# Reading an interface: a minibinder against a viral tail protein

The target is a tail protein from a viral metagenome, possibly a single domain of it: MVKSVERRYGWETTSFRNKEGVLHNTRGPAIKTDYGGGQWDRTWYASGLRHRAGGPAEENSDGRQWWYTHGKLHRTDGPAVTFPEGNAVGHQFWIDGVPYTKEAFDLQAALMNLQIA

The starting design is a minibinder of 92 residues: METYYFDIKIPANSTVRIKLSTDEEPEPGETAAEIKVFLKADDAEYPTPIDHLKMKSPPGIDYDYKFDKPGKVIIPFTNESDIPFTLTIRVE

The site lies mostly on the target's strands. Target Tyr9, Trp11 and Tyr35 form an aromatic patch, while Asp41, Arg50, Glu58 and Arg64 offer mixed charges. Target Trp66, Trp94 and a loop carrying Lys72 and Leu73 add further surface for packing.

Every structure and binding verdict here comes from computation, not experiment. Each variant makes one or more swaps in the template, the best design so far, which is replaced only when a variant improves on it.

## 1. Phe38 to Asp

Binder Phe38, on strand 3, rests against target Trp11 and Tyr35. With Asp in its place, the modelled interaction gets much weaker. The new residue cannot be placed reliably, but a short, charged side chain probably makes a poor partner for these aromatic rings.

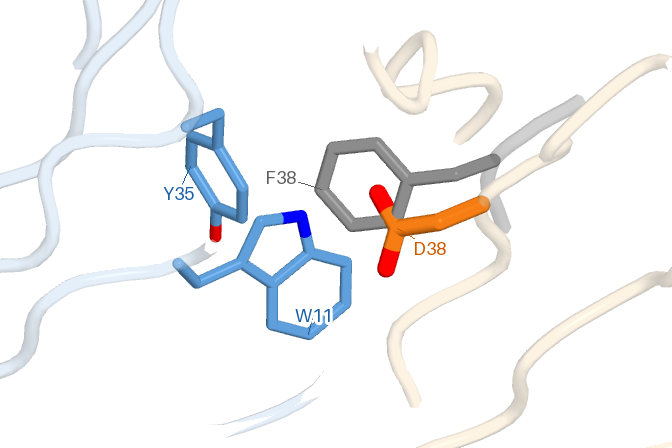
Phe38 to Asp beside target Trp11 and Tyr35, with the old side chain gray, the new one orange and target residues blue. In every panel, a dashed line is a polar contact in that particular model; the text goes by what most predictions agree on, which may be fewer bonds.

## 2. Gly29 to Arg and Glu30 to Gly

In a binder loop, Gly29 makes a backbone-to-backbone hydrogen bond with target Leu73, and Glu30 forms a salt bridge with target Lys72. The pair of swaps is predicted to be tolerated, without gain, so the template stays. Arg29 keeps the backbone bond and lies against target Lys72, perhaps making up for the lost salt bridge.

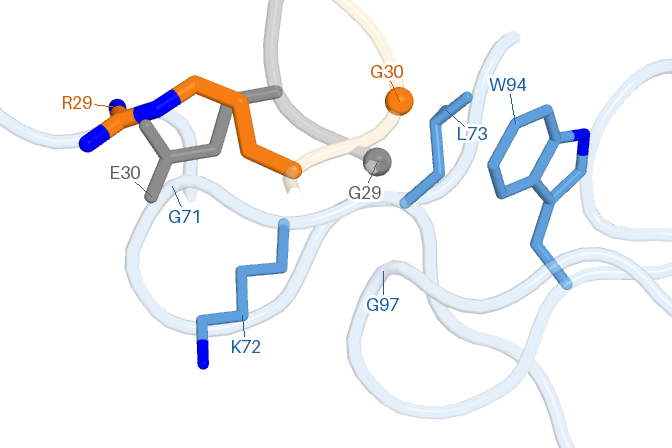
Gly29 to Arg and Glu30 to Gly near target Lys72, Leu73 and Trp94.

## 3. Tyr5 to Leu

On strand 1, binder Tyr5 touches target Arg8, Tyr9 and Trp11. Leu is expected to hurt. It still reaches the first two but misses Trp11, suggesting that a hydrophobic side chain also needs the ring's reach to cover this patch.

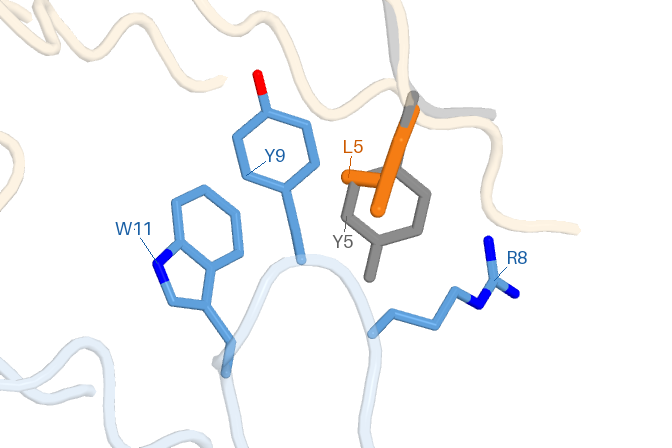
Tyr5 to Leu with target Arg8, Tyr9 and Trp11.

## 4. Tyr5 to Gln and Asp7 to Tyr

Binder Tyr5 spans target Arg8, Tyr9 and Trp11, while its strand neighbor Asp7 hydrogen-bonds to target Tyr9. The predicted effect of swapping both is negative. Gln5 only grazes the target, and Tyr7 leans on Tyr9 without the hydrogen bond. Either loss could be responsible.

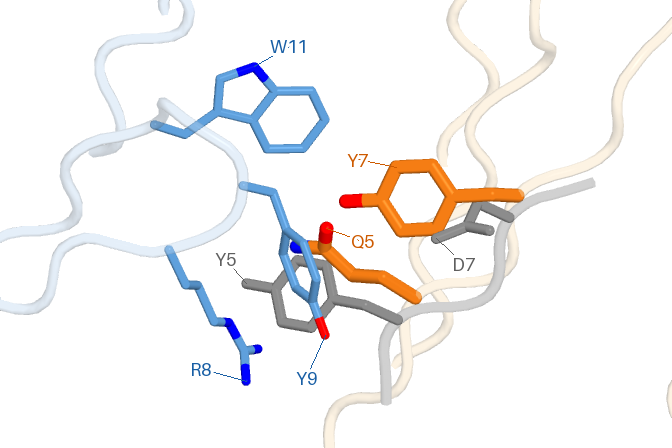
Tyr5 to Gln and Asp7 to Tyr with target Arg8, Tyr9 and Trp11.

## 5. Glu34 to Arg

Binder Glu34, on strand 3, forms a salt bridge with target Arg50 but also sits near the negative charge of target Glu58. Reversing its charge is predicted to be damaging. Arg34 pairs with Glu58 and now faces a like charge in Arg50. The two bridges seem unequal, with Arg50 the more valuable partner from this position.

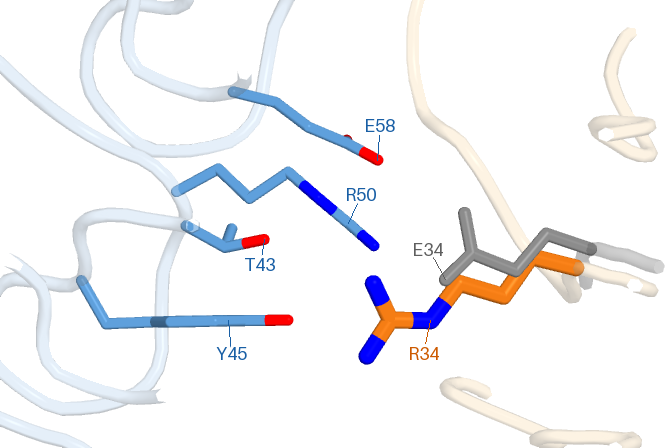
Glu34 to Arg among target Tyr45, Arg50 and Glu58.

## 6. Pro28 to Asn and Glu80 to Arg

Both binder residues lie in loops. Pro28 just brushes target Lys72 and Gly97, whereas Glu80 hydrogen-bonds to target Tyr45 and pairs with target Arg50. Together, the swaps are expected to hurt badly.

Arg80 keeps the hydrogen bond but brings positive charge up to Arg50. Asn28 has no lasting contact, and nearby binder Gly29 and Thr31 lose their hydrogen bonds to target Leu73 and Tyr68. Charge repulsion and a loop loosened by losing its proline are both plausible causes.

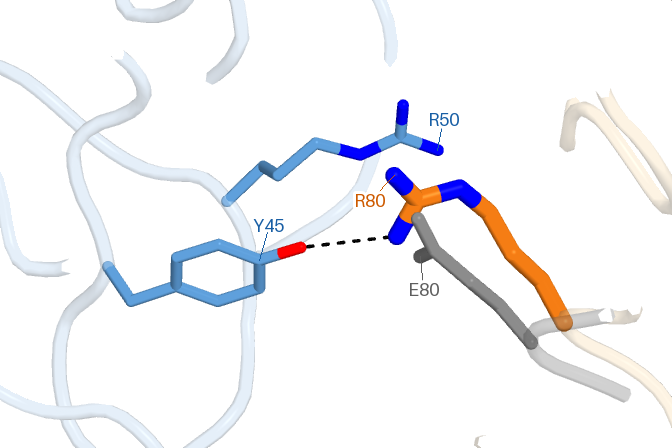
Glu80 to Arg beside target Tyr45 and Arg50.

## 7. Lys54 to Pro and Pro76 to Glu

Binder Lys54, on strand 4, lies on target Trp66 and pairs with target Glu58, close to the positive target Arg50. Binder Pro76, on strand 6, touches target Trp11. The modelled interaction becomes far weaker with these swaps.

Pro54 retains only the Trp66 contact, and Glu76 finds no stable partner. Binder Ile74 also leaves target Trp11, and binder Tyr46 leaves target Gly36 and Gly37. A new charge may disturb packing around the aromatic patch, though this variant cannot separate the two swaps.

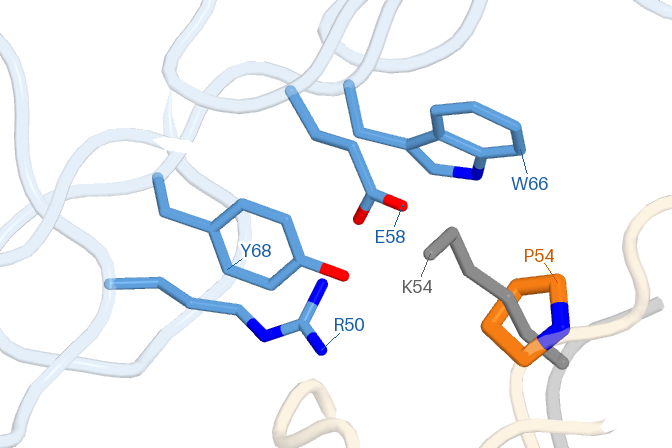
Lys54 to Pro with target Arg50, Glu58, Trp66 and Tyr68.

## 8. Glu34 to Lys

Binder Glu34, paired with target Arg50 and close to target Glu58, now becomes Lys. The predicted effect is negative. Like Arg before it, Lys34 bridges to Glu58 while sitting near Arg50. Two differently shaped bases giving the same result point to charge as the likely problem.

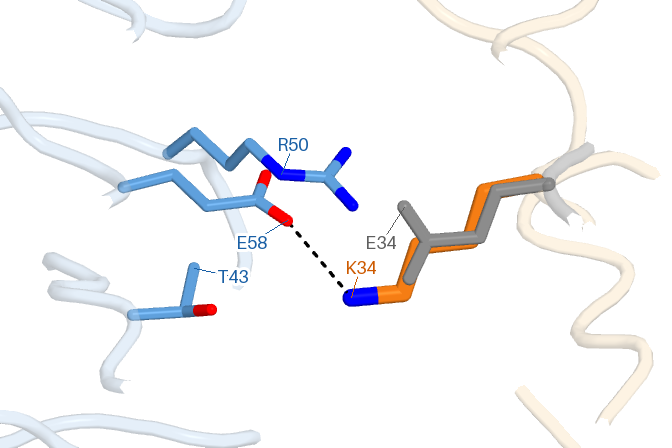
Glu34 to Lys near target Thr43, Arg50 and Glu58.

## 9. Phe38 to Leu and Lys56 to Tyr

Binder Phe38 contacts target Trp11 and Tyr35, and binder Lys56, in a loop, lies across target Leu73 and Trp94. The combination is predicted to be advantageous and becomes the template.

Leu38 keeps both aromatic partners, Tyr56 settles against Leu73, and binder Thr31 gains contact with target Arg50. An uncharged ring may suit the hydrophobic surface around Leu73 better than lysine does, but this variant alone cannot assign the credit.

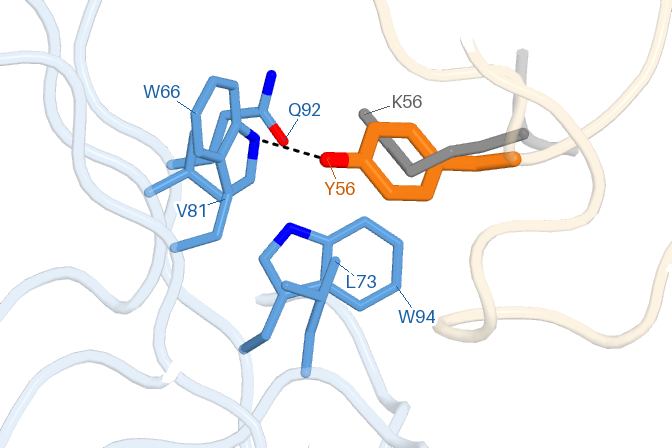
Lys56 to Tyr among target Leu73, Gln92 and Trp94.

## 10. Pro47 to Met and Lys54 to Trp

Binder Pro47 touches target Trp11 from a loop, while binder Lys54 meets target Trp66 and Glu58 near Arg50. Replacing both is predicted to be severely damaging. Met47 still touches Trp11, and Trp54 keeps Trp66 while shedding both charge interactions. These contacts do not readily explain so large a drop; added bulk or a more flexible loop might.

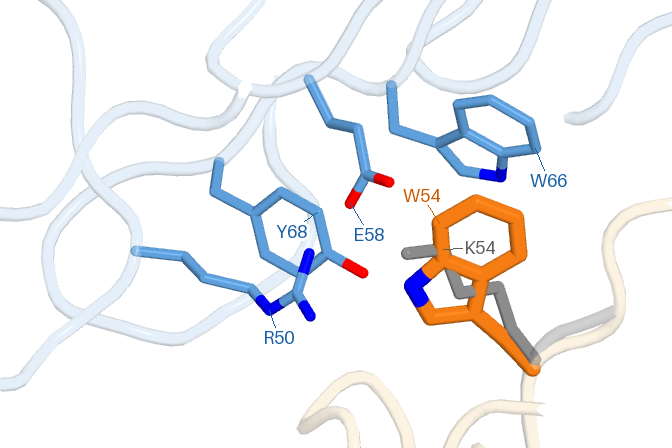
Lys54 to Trp with target Arg50, Glu58, Trp66 and Tyr68.

## 11. Lys54 to Pro

This time binder Lys54, which rests on target Trp66 and bridges to target Glu58 near Arg50, is changed alone. The modelled interaction gets stronger, and Pro54 joins Leu38 and Tyr56 in the template.

Pro54 stays on Trp66, while binder His52 gains packing against target Asp41 and Glu58 and a hydrogen bond to target Asn60. Removing a positive charge near Arg50 and letting His52 settle in may outweigh the lost salt bridge. Suspicion in variant 7 now falls on Glu76, although the template there is different.

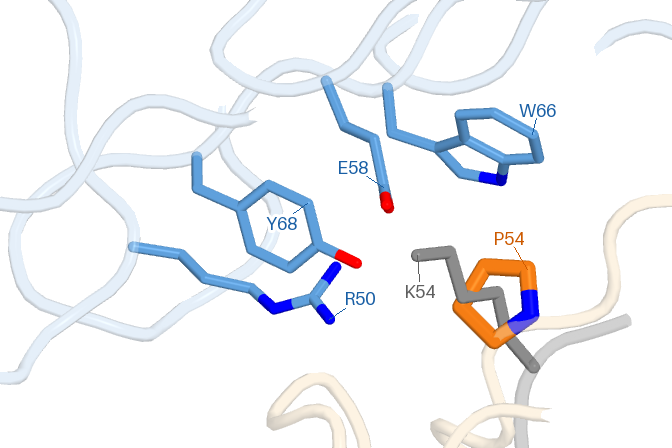
Lys54 to Pro beside target Arg50, Glu58, Trp66 and Tyr68.

## 12. Gly29 to Ser

Binder Gly29 ties its loop to target Leu73 through a backbone hydrogen bond. Ser is expected to hurt greatly. It touches target Lys72 and Gly97, but the backbone bond is gone. Binder His52 also loses target Asp41 and Asn60, and binder Tyr56 no longer packs against target Gln92.

Since Arg29 keeps the bond when accompanied by Gly30, glycine at position 29 is not strictly required. The loop's shape probably matters more, and a glycine at either position may allow it.

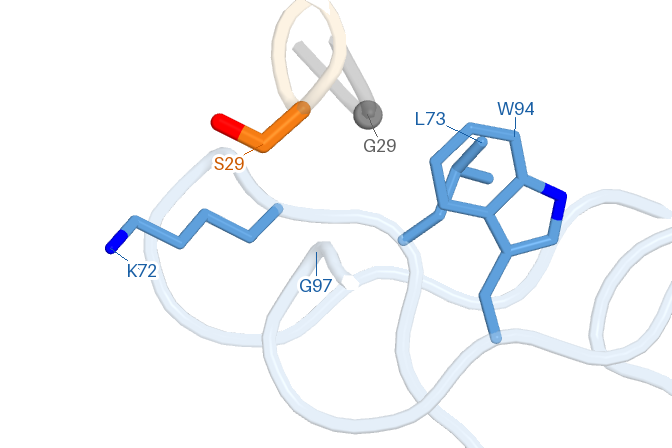
Gly29 to Ser near target Lys72, Leu73 and Gly97.

## 13. Leu38 to Phe and Pro54 to Lys

Binder Leu38 sits against target Trp11 and Tyr35, and binder Pro54 against target Trp66. Restoring both starting residues has a strongly negative predicted effect. Phe38 keeps the same partners. Lys54 regains its bridge to target Glu58 and its closeness to target Arg50, while binder His52 loses the contacts gained in variant 11. That mirror image makes Lys54 the likelier cause.

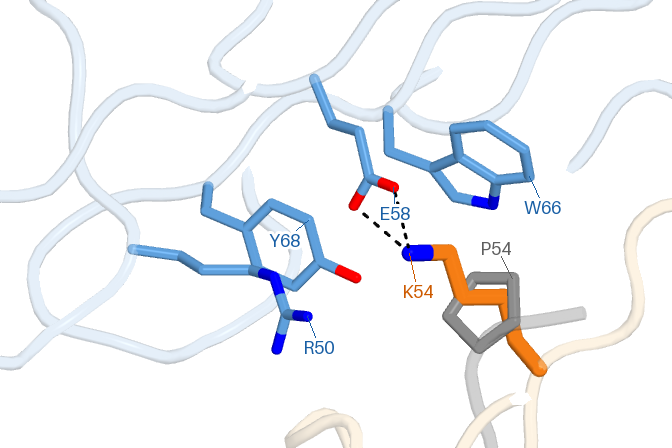
Pro54 to Lys with target Arg50, Glu58, Trp66 and Tyr68.

## 14. Ile74 to Met

From strand 6, binder Ile74 contacts target Tyr9 and Trp11. Met leaves the modelled interaction about the same and is not carried forward. It keeps both partners, while Trp11 gains contact with binder Pro76 and loses binder Pro47. Either hydrophobic side chain appears adequate here.

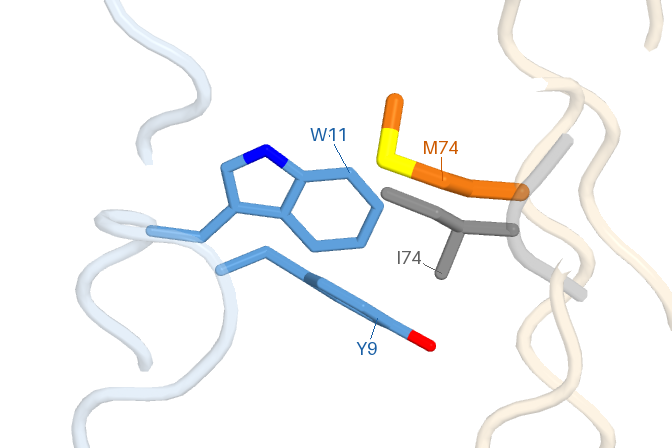
Ile74 to Met beside target Tyr9 and Trp11.

## 15. Tyr5 to Val

In the template, binder Tyr5 still covers target Arg8, Tyr9 and Trp11. With Val, the modelled interaction gets weaker. Only the Tyr9 contact survives, which supports the idea that this position needs a broad side chain.

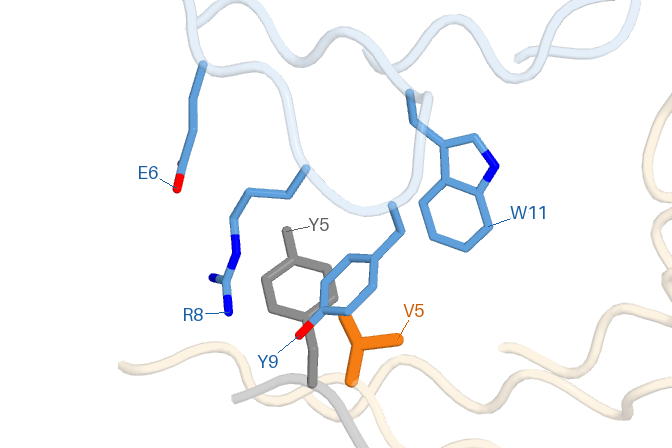
Tyr5 to Val with target Arg8, Tyr9 and Trp11.

## 16. Leu38 to Phe

Binder Leu38, lying against target Trp11 and Tyr35, returns to Phe with Pro54 left in place. The swap is predicted to be neutral, and the template keeps Leu. Phe38 touches the same rings, and binder Lys36 gains a hydrogen bond to target Tyr35. Because Leu and Phe look interchangeable, Tyr56 probably accounts for the gain in variant 9, and Lys54 for the loss in variant 13.

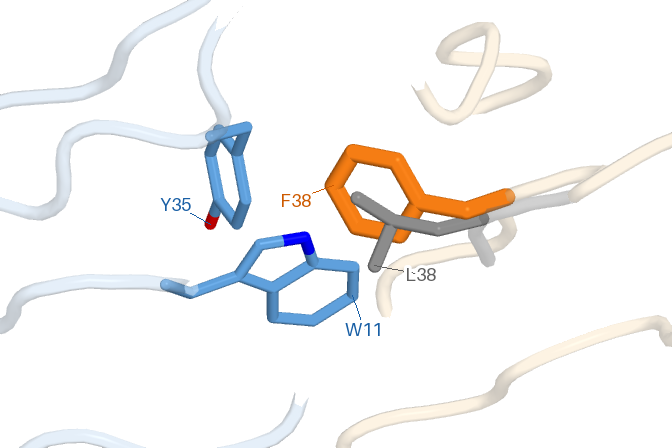
Leu38 to Phe beside target Trp11 and Tyr35.

## The final design

The best design is variant 11, which carries Phe38 to Leu, Lys54 to Pro and Lys56 to Tyr. Its modelled interaction is much stronger than that of the starting design, and its interface is predicted with confidence.

Final sequence: METYYFDIKIPANSTVRIKLSTDEEPEPGETAAEIKVLLKADDAEYPTPIDHLPMYSPPGIDYDYKFDKPGKVIIPFTNESDIPFTLTIRVE

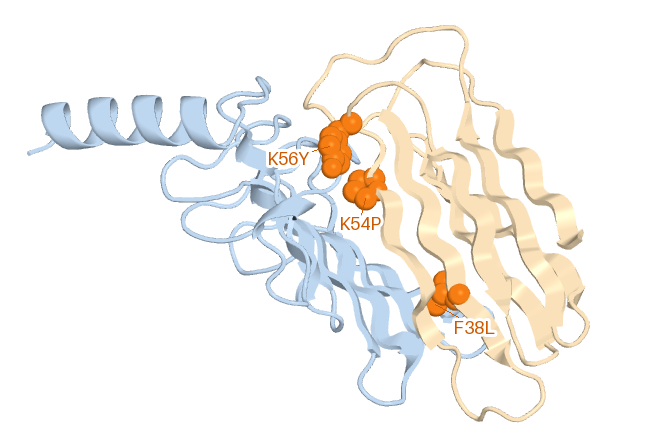
The final complex, with the target pale blue, the binder pale orange and the side chains that differ from the start as orange spheres.

## What this target wants from a binder

At the target's aromatic patch, the predictions favor broad hydrophobic cover from the binder: Tyr at position 5, Leu or Phe at 38, and Ile or Met at 74. They disfavor smaller residues at 5, Asp at 38 and probably Glu at 76.

Around target Arg50, they favor keeping binder Glu34 and, less certainly, Glu80, and avoiding positive charge even when it can pair with target Glu58. At binder position 54 they prefer a compact, uncharged Pro against target Trp66, with binder His52 reaching target Asp41, Glu58 and Asn60.

Near target Leu73, the predictions appear to favor Tyr at binder position 56, which in the final model also touches target Trp94 and hydrogen-bonds to target Gln92. They also favor a loop that preserves the backbone hydrogen bond from binder position 29, where even a swap as small as Gly to Ser is expected to be costly.